The target is a cyclic nucleotide-binding domain-containing protein from bacteria, and the binder is a 63-residue minibinder.

Target sequence: MSAQSTSEKLHEIRIVKKGETFIQQEKVCNTIGKLLEGVMRGFEYDADGSEVTTHFYQEGDIIVGSFIPNGKMTFTIEALEGCIISVANYQEVMAQVNKDQEITEVITREFQKLNQQLQSRLVSLLNLNSLQKYELFLQEYPSLINRIPNYYIANYLGITPTQLSRARKQLVSKEKKK

Starting binder sequence: SPPLEVEEGAYSDDYDPDNLEVVRSADDGDVYQVVIRARTEDFASEEDMMEAVLEAGREILEQ

Here is the predicted structure of the unmutated complex.
Amino acid sequence: MSAQSTSEKLHEIRIVKKGETFIQQEKVCNTIGKLLEGVMRGFEYDADGSEVTTHFYQEGDIIVGSFIPNGKMTFTIEALEGCIISVANYQEVMAQVNKDQEITEVITREFQKLNQQLQSRLVSLLNLNSLQKYELFLQEYPSLINRIPNYYIANYLGITPTQLSRARKQLVSKEKKK
Amino acid sequence: SPPLEVEEGAYSDDYDPDNLEVVRSADDGDVYQVVIRARTEDFASEEDMMEAVLEAGREILEQ
């Protein structure tokens, strides 16, 4: 977009306090956002009513509610810290894709990132032990280890908090031997 | 979301120096959110607008 086009745009910013919901599962959502400050998680409820954490979001990340026009959210997004999110209408942004190379590159990168994250989660769930799962988490989210409660990290990794605590201790011991 | 006091229409020169409009409980029926609206044309630059937005957002988060 040109500088002139940007200067005429109304910008909408949402403020979500820690523990509050940004976007709720089963609600129609046409929102695309950029997380300017804070940390969020995405989660679903399983058949037993337990939470399953599926995503983490940090500063700079693009958040797409639904890729389907007028689609319903399949997960809930909540703030783990106070969050400041720049938001726009998904269809309006997608209308720019063939007209603005920068927007096209951002959208393509976000889709590729999401696909790679899903592939990594599948490999982790099928093949990795708790230490390896934790090591992969640190590779994927190097800035978040001290910003996300261990309970949510363990939930995301599909391991117990006790298994996570052991994995963290094992990694500390491993790094001291180097 | 719960009904909240709404502050509308503060995008003109009559608005405070930040040239920001703060709207609470915009149009979301189930989820409470505070929304800041800003026009880049009301600031010297997009960078100035974003700085003001972040400052206002952080102040709201501290309350």

Every structure and every verdict on binding below is computed from a modelled interface, not measured at the bench.

We begin with two mutations on the binder's helix: G to L at position 57 and I to L at position 60. In the starting design, which is our first running best, G57 only grazes I15 and I84 of the target, while I60 sits firmly against I15. This variant is expected to be a far weaker binder, so the starting design stays the running best. The model settles on no reliable arrangement of the two proteins, so there are no new contacts to read. One possible reason is that leucine at 57 puts bulk where glycine had none.

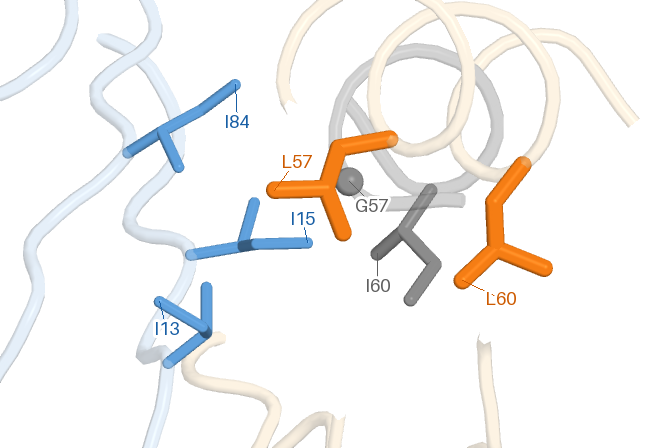
G to L at position 57 and I to L at position 60, near target residues I13, I15 and I84, with old side chains gray, new ones orange and the target's residues blue. Only one of the repeated predictions is pictured each time, with dashes for its possible hydrogen bonds; the text follows the consensus of the predictions, so the two can differ.

The next variant pairs I to D at position 36, on the binder's second strand, with L to Y at position 61, on the helix. I36 shares a backbone-to-backbone H-bond with target I13 and rests on I15; L61 covers I15, K17, G82 and I84. Again a far weaker binder is expected, and the running best is unchanged. No dependable pose emerges here either. Aspartate probably suits this spot poorly, since it places a negative charge beside greasy I15, but the tyrosine may share the blame.

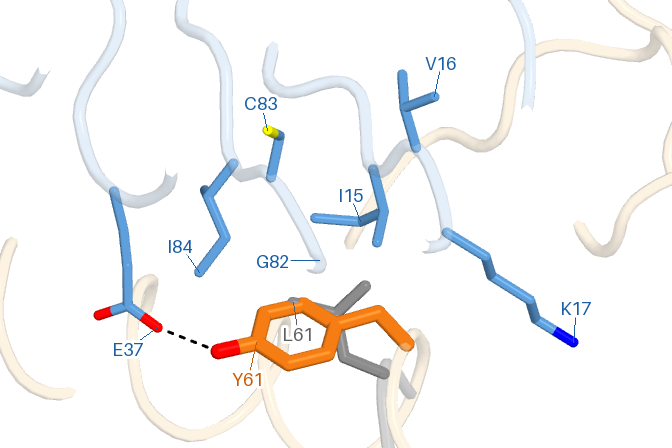
L to Y at position 61, with target residues I15, V16, K17, E37, G82, C83 and I84.

Now take V to F at position 35, on the second strand, together with I to K at position 60. In the running best, V35 lies against target E12 and I60 against I15. The variant is expected to be a much weaker binder and is set aside. F35 still meets E12 and adds R14, and the neighbouring Q33 also reaches R14. K60, however, makes only light contact with I15 and K17. A likely reason is that lysine trades a greasy contact for a positive charge close to another positive charge, K17.

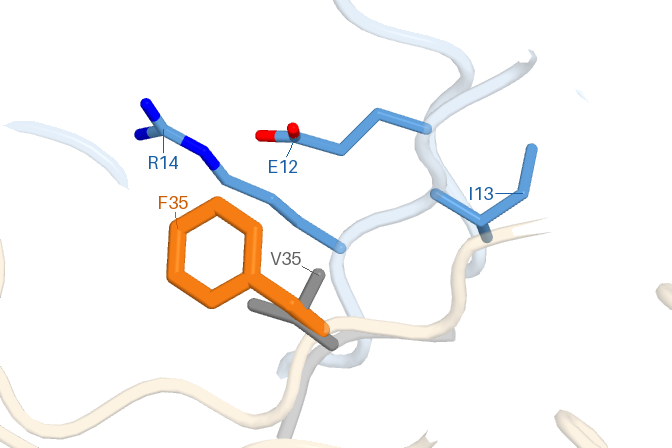
V to F at position 35, with target residues E12, I13 and R14.

The next pair is N to G at position 19, in a loop, and Q to A at position 33, on the second strand. N19 has no lasting contact with the target, whereas the side chain of Q33 H-bonds to the backbone of F22. This variant is expected to be a weaker binder, though not drastically so, and the running best stands. G19 still touches nothing, and A33 merely brushes I15. The probable cost is the H-bond at 33, because alanine's side chain cannot form one.

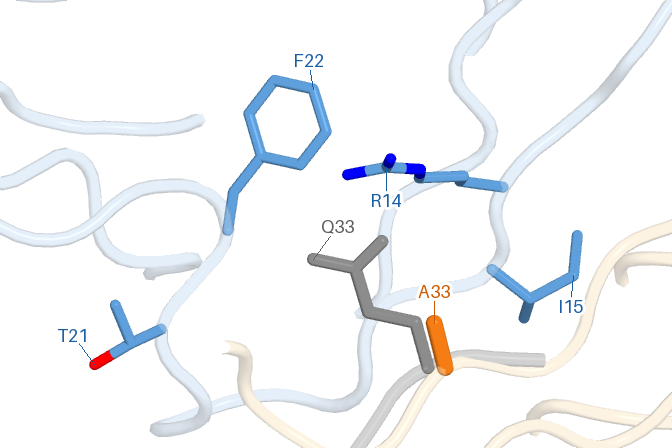
Q to A at position 33, with target residues R14, I15, T21 and F22.

Back on the helix, the mutations are L to E at position 54 and Q to L at position 63, near the chain's end. L54 nestles against target L36 and I84; Q63 touches K17 only in passing. The prediction is for a far weaker binder, and nothing is carried forward. With no trustworthy pose, the new contacts are unknown. The glutamate is the likelier culprit, as it would set a charge against two greasy residues, but this pair cannot prove it.

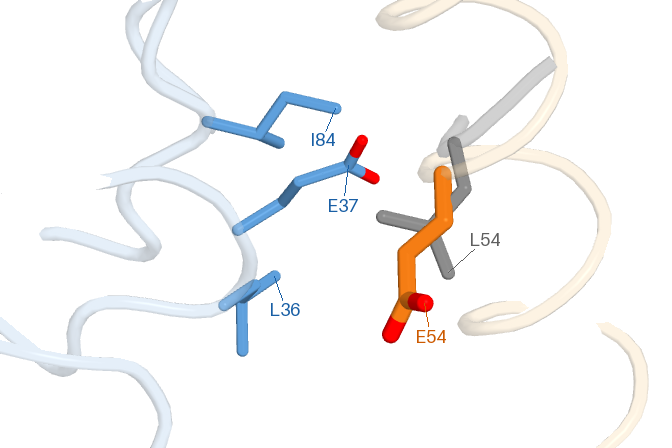
L to E at position 54, with target residues L36, E37 and I84.

What if the helix keeps its greasy character but grows? This variant has L to W at position 54 and I to Y at position 60, replacing the residues that cover L36 and I84 (L54) and I15 (I60). It too is expected to be a far weaker binder, and the running best remains the starting design. The model again fails to place the partners with any confidence. Both new side chains are much larger than the old, so crowding is a reasonable guess.

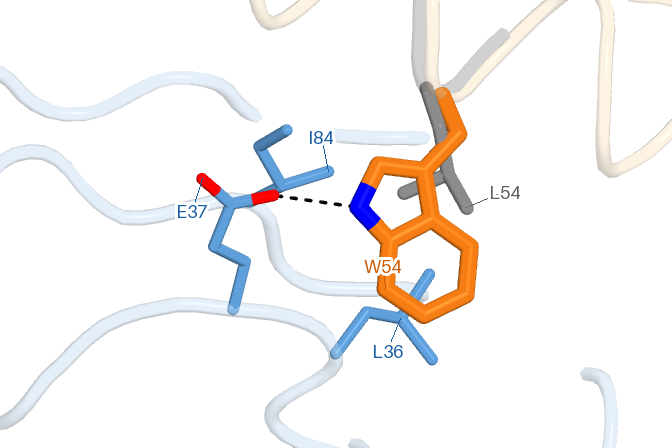
L to W at position 54, with target residues L36, E37 and I84.

Next come D to E at position 28, in the loop before the second strand, and Q to H at position 33. D28 has no lasting contact, and Q33 has its H-bond to the backbone of F22. This variant is expected to be a far stronger binder, and it becomes the running best, carrying both mutations forward. E28 now H-bonds to the backbone of target N30 and rests against that residue. H33 lies against R14, V16 and F22, and H-bonds to the backbone of T21. There are costs: D30 loses its salt bridge with K27, and E41 comes near E8, a like charge. Larger side chains at 28 and 33 plausibly explain the added contact, but the two mutations came together, so the gain cannot be divided between them.

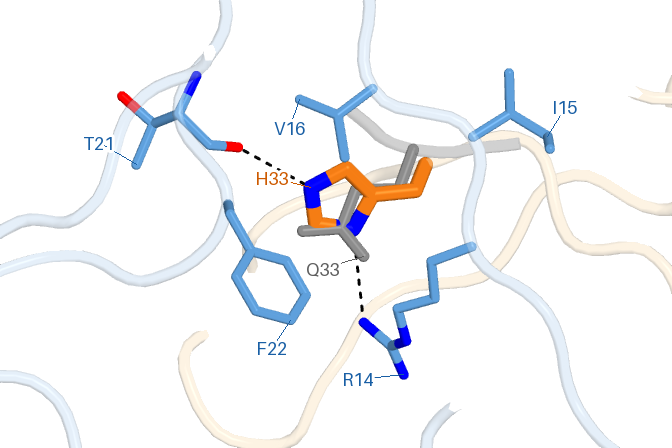
Q to H at position 33, with target residues R14, I15, V16, T21 and F22.

On this new running best, the mutations are A to Y at position 26, on the first strand, and V to Q at position 31, on the second. A26 skims R14, and V31 lightly touches T21, F22 and Q24. The result is expected to be a weaker binder, so neither mutation is kept. Yet Q31 looks busy: it H-bonds to R14 and to the backbone of T21 and F22, and it lies against V16. Y26 only grazes E12. Meanwhile the whole binder shifts, Y32 gains a backbone pairing with I15, E28 loses N30, H33 loses its H-bond to T21, and D30 ends up against E20. The likely lesson is that new H-bonds do not pay if they cost established ones and bring two negative charges together.

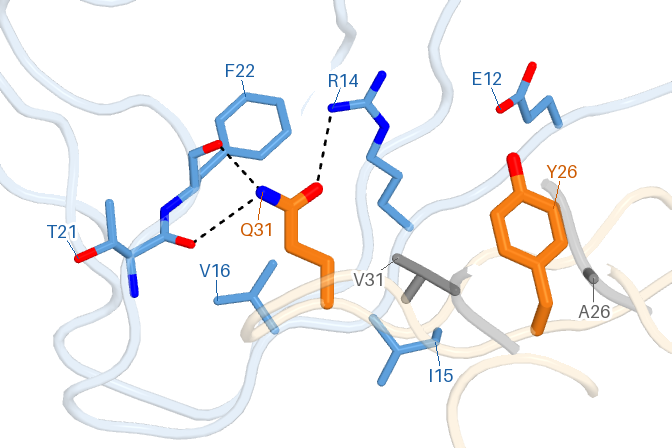
V to Q at position 31 and A to Y at position 26, with the old binder laid onto the new pose and target residues E12, R14, I15, V16, T21 and F22.

Another variant returns to the helix with L to M at position 54, along with Q to Y at position 63. L54 covers L36 and I84, and Q63 makes slight contact with K17. This one is expected to bind about as well as the running best, which therefore stays. M54 keeps both of the leucine's contacts, while Y63 gains an H-bond to K17 through its own backbone. Elsewhere, R37 lets go of L10. Methionine is greasy and close to leucine in size, which probably explains why it is tolerated.

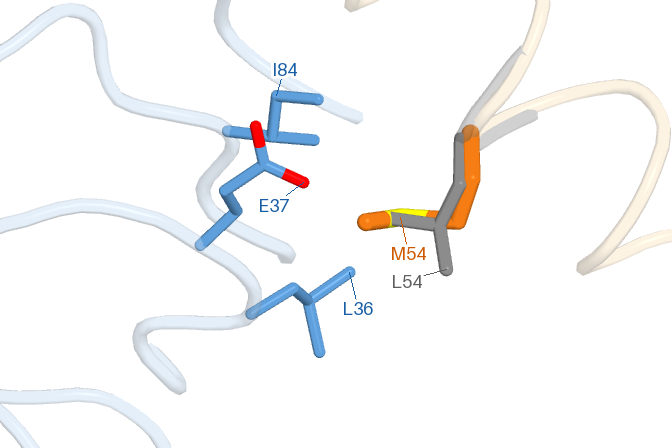
L to M at position 54, with target residues L36, E37 and I84.

Consider H to N at position 33 with M to N at position 49, at the start of the helix. H33 touches R14, V16 and F22 and H-bonds to the backbone of T21; M49 lies on H11. The variant is expected to be a far weaker binder and is dropped. N33 keeps the H-bond to T21 and gains one to R14, but it no longer covers V16 or F22. N49 hardly meets H11. E28 also loses N30, and T40 loses its H-bond to H11. Asparagine is smaller than either residue it replaces, so lost surface contact is a fair inference.

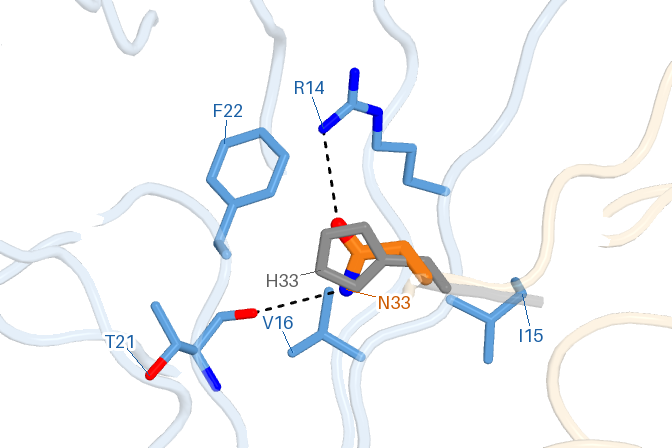
H to N at position 33, with target residues R14, I15, V16, T21 and F22.

Two second-strand mutations follow: V to T at position 31 and A to K at position 38. V31 has its light touch on T21, F22 and Q24, and A38 pairs backbone to backbone with H11. A much weaker binder is expected, and the running best is unchanged. No believable pose results, so the contacts cannot say which mutation does the harm. Swapping small alanine for long, charged lysine is the more drastic change, but that is only a suspicion.

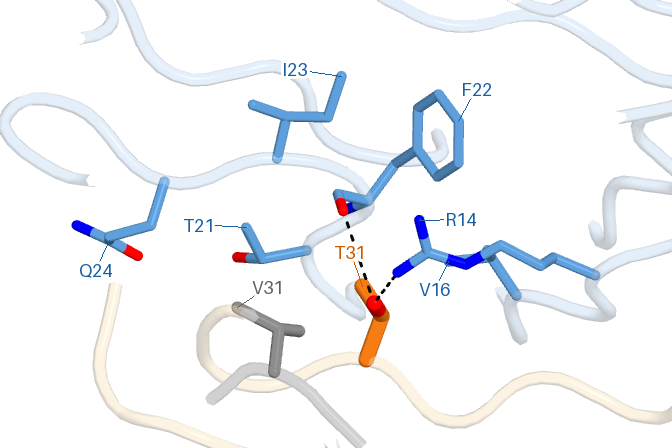
V to T at position 31, with target residues R14, V16, T21, F22, I23 and Q24.

The next variant carries T to G at position 40, in the loop after the second strand, and R to Q at position 58, on the helix. T40 rests on S7 and H-bonds to H11; R58 forms a salt bridge with E37. The expected binding strength is level with the running best, which is kept. G40 retains only faint contact with K9 and H11, while Q58 still touches E37 and H-bonds to it. That H-bond may partly stand in for the lost charge pairing.

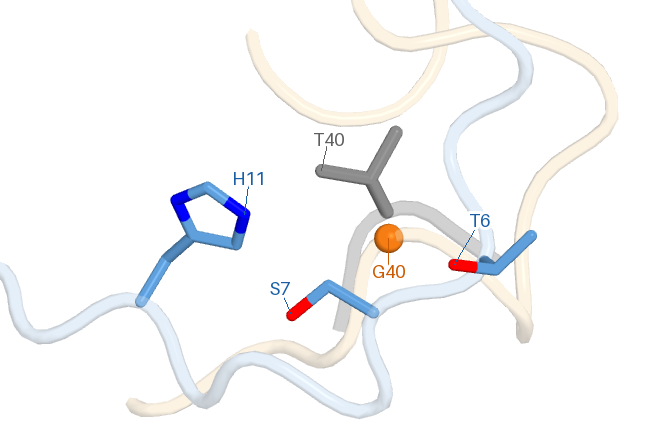
T to G at position 40, with target residues T6, S7 and H11.

Positions 30 and 31 change together: D to G at 30 and V to I at 31, where the second strand begins. D30 has had no steady contact since losing K27, and V31 touches T21, F22 and Q24 only lightly. The variant is expected to be a stronger binder, by a plain margin, and it becomes the running best with both mutations carried forward. G30 still touches nothing, but I31 sits firmly against T21, I23 and Q24. Isoleucine's extra greasy bulk is the likely source of that contact, though the share owed to glycine remains unknown.

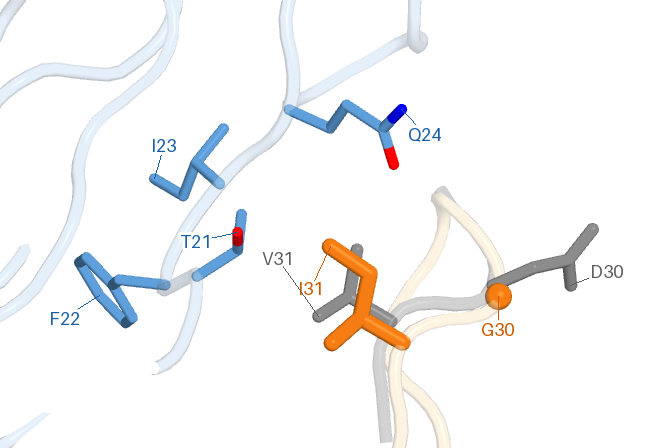
V to I at position 31 and D to G at position 30, with target residues T21, F22, I23 and Q24.

Further along the same strand, the mutations are I to V at position 36 and A to G at position 38. Both old residues pair backbone to backbone with the target, I36 with I13 and A38 with H11, and I36 also rests on I15. Despite how modest the changes look, the variant is expected to be a far weaker binder and is not kept. The binder adopts a different pose in which neither V36 nor G38 holds a lasting contact. The contacts show what is lost, but not why such small trims would cause it.

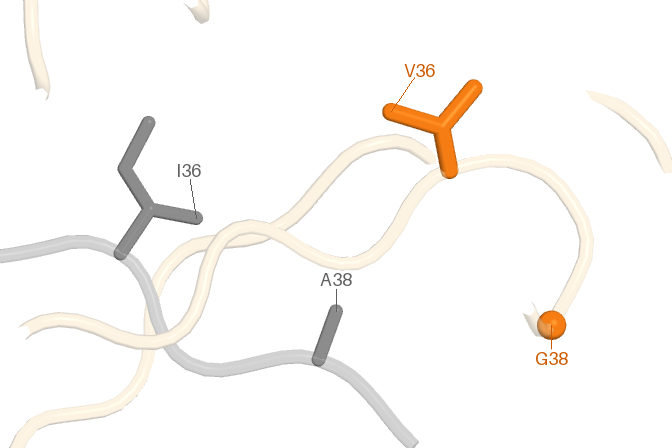
I to V at position 36 and A to G at position 38, with the old binder laid onto the new pose.

Now T to E at position 40 is joined by E to A at position 41, its loop neighbour. T40 pairs through its backbone with K9 and H-bonds to H11, and E41 forms a salt bridge with K9. Predicted binding is about the same, so the running best holds its place. E40 keeps both of the threonine's H-bonds and lies against K9 and H11, while A41 pairs through its backbone with S7. Perhaps the variant breaks even because a negative charge is still close to K9, now from position 40.

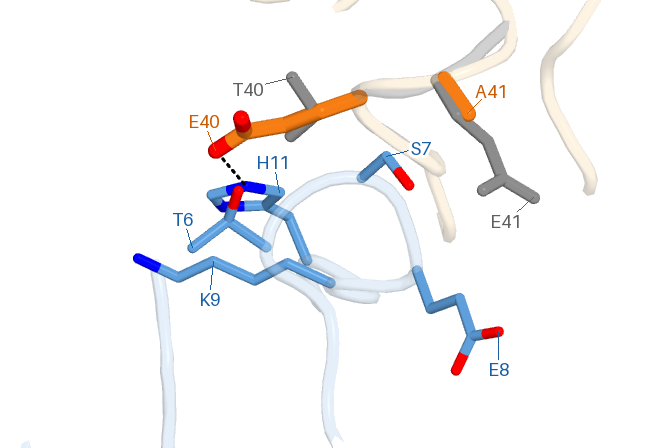
T to E at position 40 and E to A at position 41, with target residues T6, S7, E8, K9 and H11.

The same T to E at position 40 appears again, this time with V to I at position 34, mid-strand. V34 pairs backbone to backbone with I15 and rests on it; T40 has its H-bonds to K9 and H11. Once more the variant is expected to be neither stronger nor weaker to any real degree, and the running best stays. I34 repeats the valine's contacts, and E40 again adds contact with K9 and H11. Valine and isoleucine are both greasy and similar in shape, which fits the lack of change.

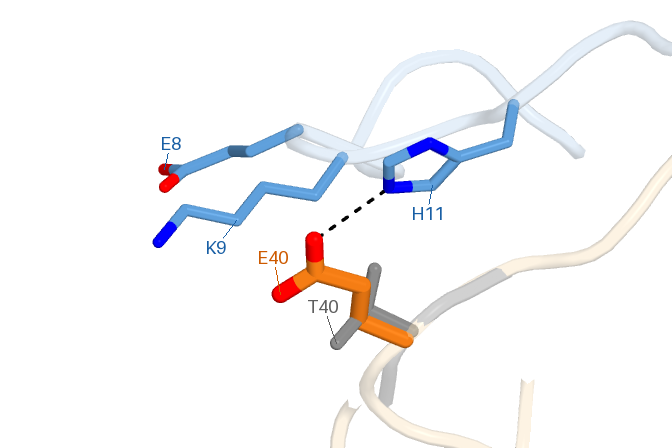
T to E at position 40, with target residues E8, K9 and H11.

Next, E to Y at position 28 goes with L to H at position 61. E28 lies against N30 and H-bonds to both its backbone and its side chain; L61 covers I15, K17, G82, C83 and I84. The variant is expected to be a far weaker binder, and neither mutation is kept. Y28 turns to E12 for an H-bond and to R14 for contact, leaving N30. H61 H-bonds to the backbone of C83 but gives up K17 and I84, and I31 loses I23 and Q24. A polar ring is probably a poor replacement for leucine on this largely greasy patch, though the loss at 28 may matter as much.

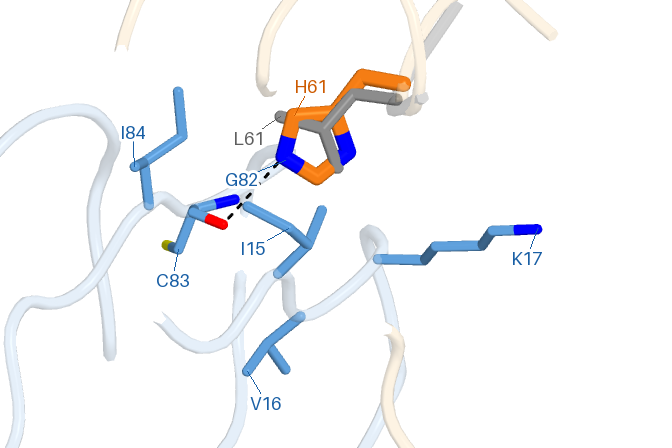
L to H at position 61, with target residues I15, V16, K17, G82, C83 and I84.

Finally, V to I at position 34 is paired with E to Q at position 59, on the helix. V34 has its pairing with I15, and E59 has no steady contact. The variant is expected to match the running best without surpassing it, so it is not adopted. I34 makes the same contacts as before, and Q59 still touches nothing. With the interface essentially unaltered, an even result is unsurprising.

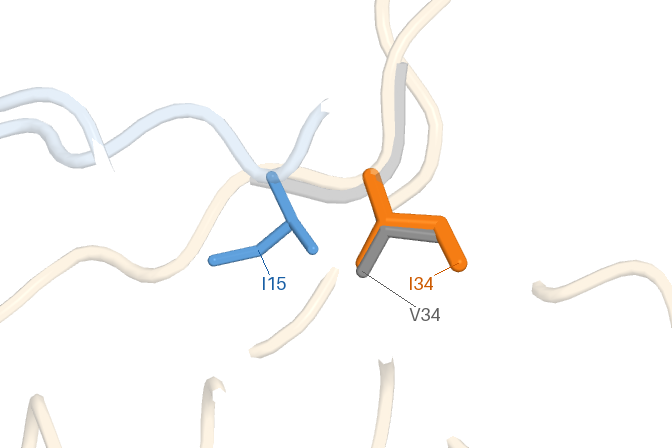
V to I at position 34, with target residue I15.

The overall best is therefore the running best with E28, G30, I31 and H33, expected to be a far stronger binder than the starting design.

Final binder sequence: SPPLEVEEGAYSDDYDPDNLEVVRSADEGGIYHVVIRARTEDFASEEDMMEAVLEAGREILEQ

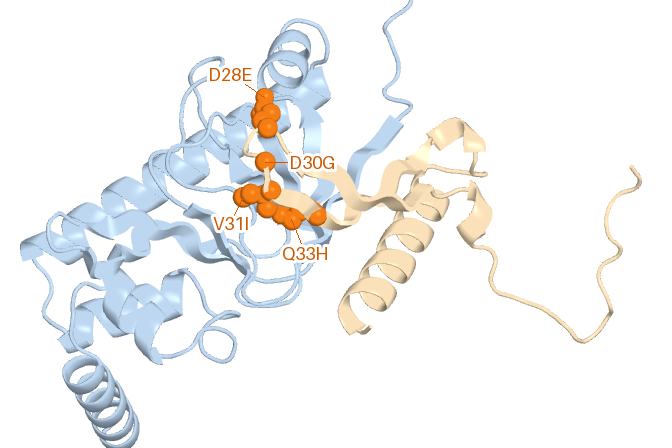
The whole final complex, with the target pale blue, the binder pale orange and the side chains that differ from the start as orange spheres.

What does this target want from a binder? The predictions favor a second strand that pairs with the target's backbone, through V34 to I15, I36 to I13 and A38 to H11. Position 34 accepts valine or isoleucine. Positions 36 and 38 are best left alone: every variant that changes them is predicted to be far weaker, though never through one mutation alone.

At the strand's start, position 31 seems to want a greasy side chain large enough to reach T21, I23 and Q24; the variants with glutamine or threonine there fare worse. Position 33 favors histidine, which covers V16 and F22 and H-bonds to the backbone of T21, while alanine and asparagine appear in weaker variants. At position 28, glutamate suits N30.

The helix needs greasy side chains of the right size: leucine or methionine at 54 against L36 and I84, isoleucine at 60 against I15, and leucine at 61 across I15 and I84. Avoid charge or great bulk at 54, and be wary of any change at 60 or 61, since all those tried sit in far weaker variants, always with a partner mutation. At the edges there is more freedom. Position 58 can meet E37 with arginine or glutamine, and position 40 tolerates threonine, glycine or glutamate. Near K9, a negative charge is a sensible choice.

Above all, judge a mutation by the contacts it costs as well as those it adds.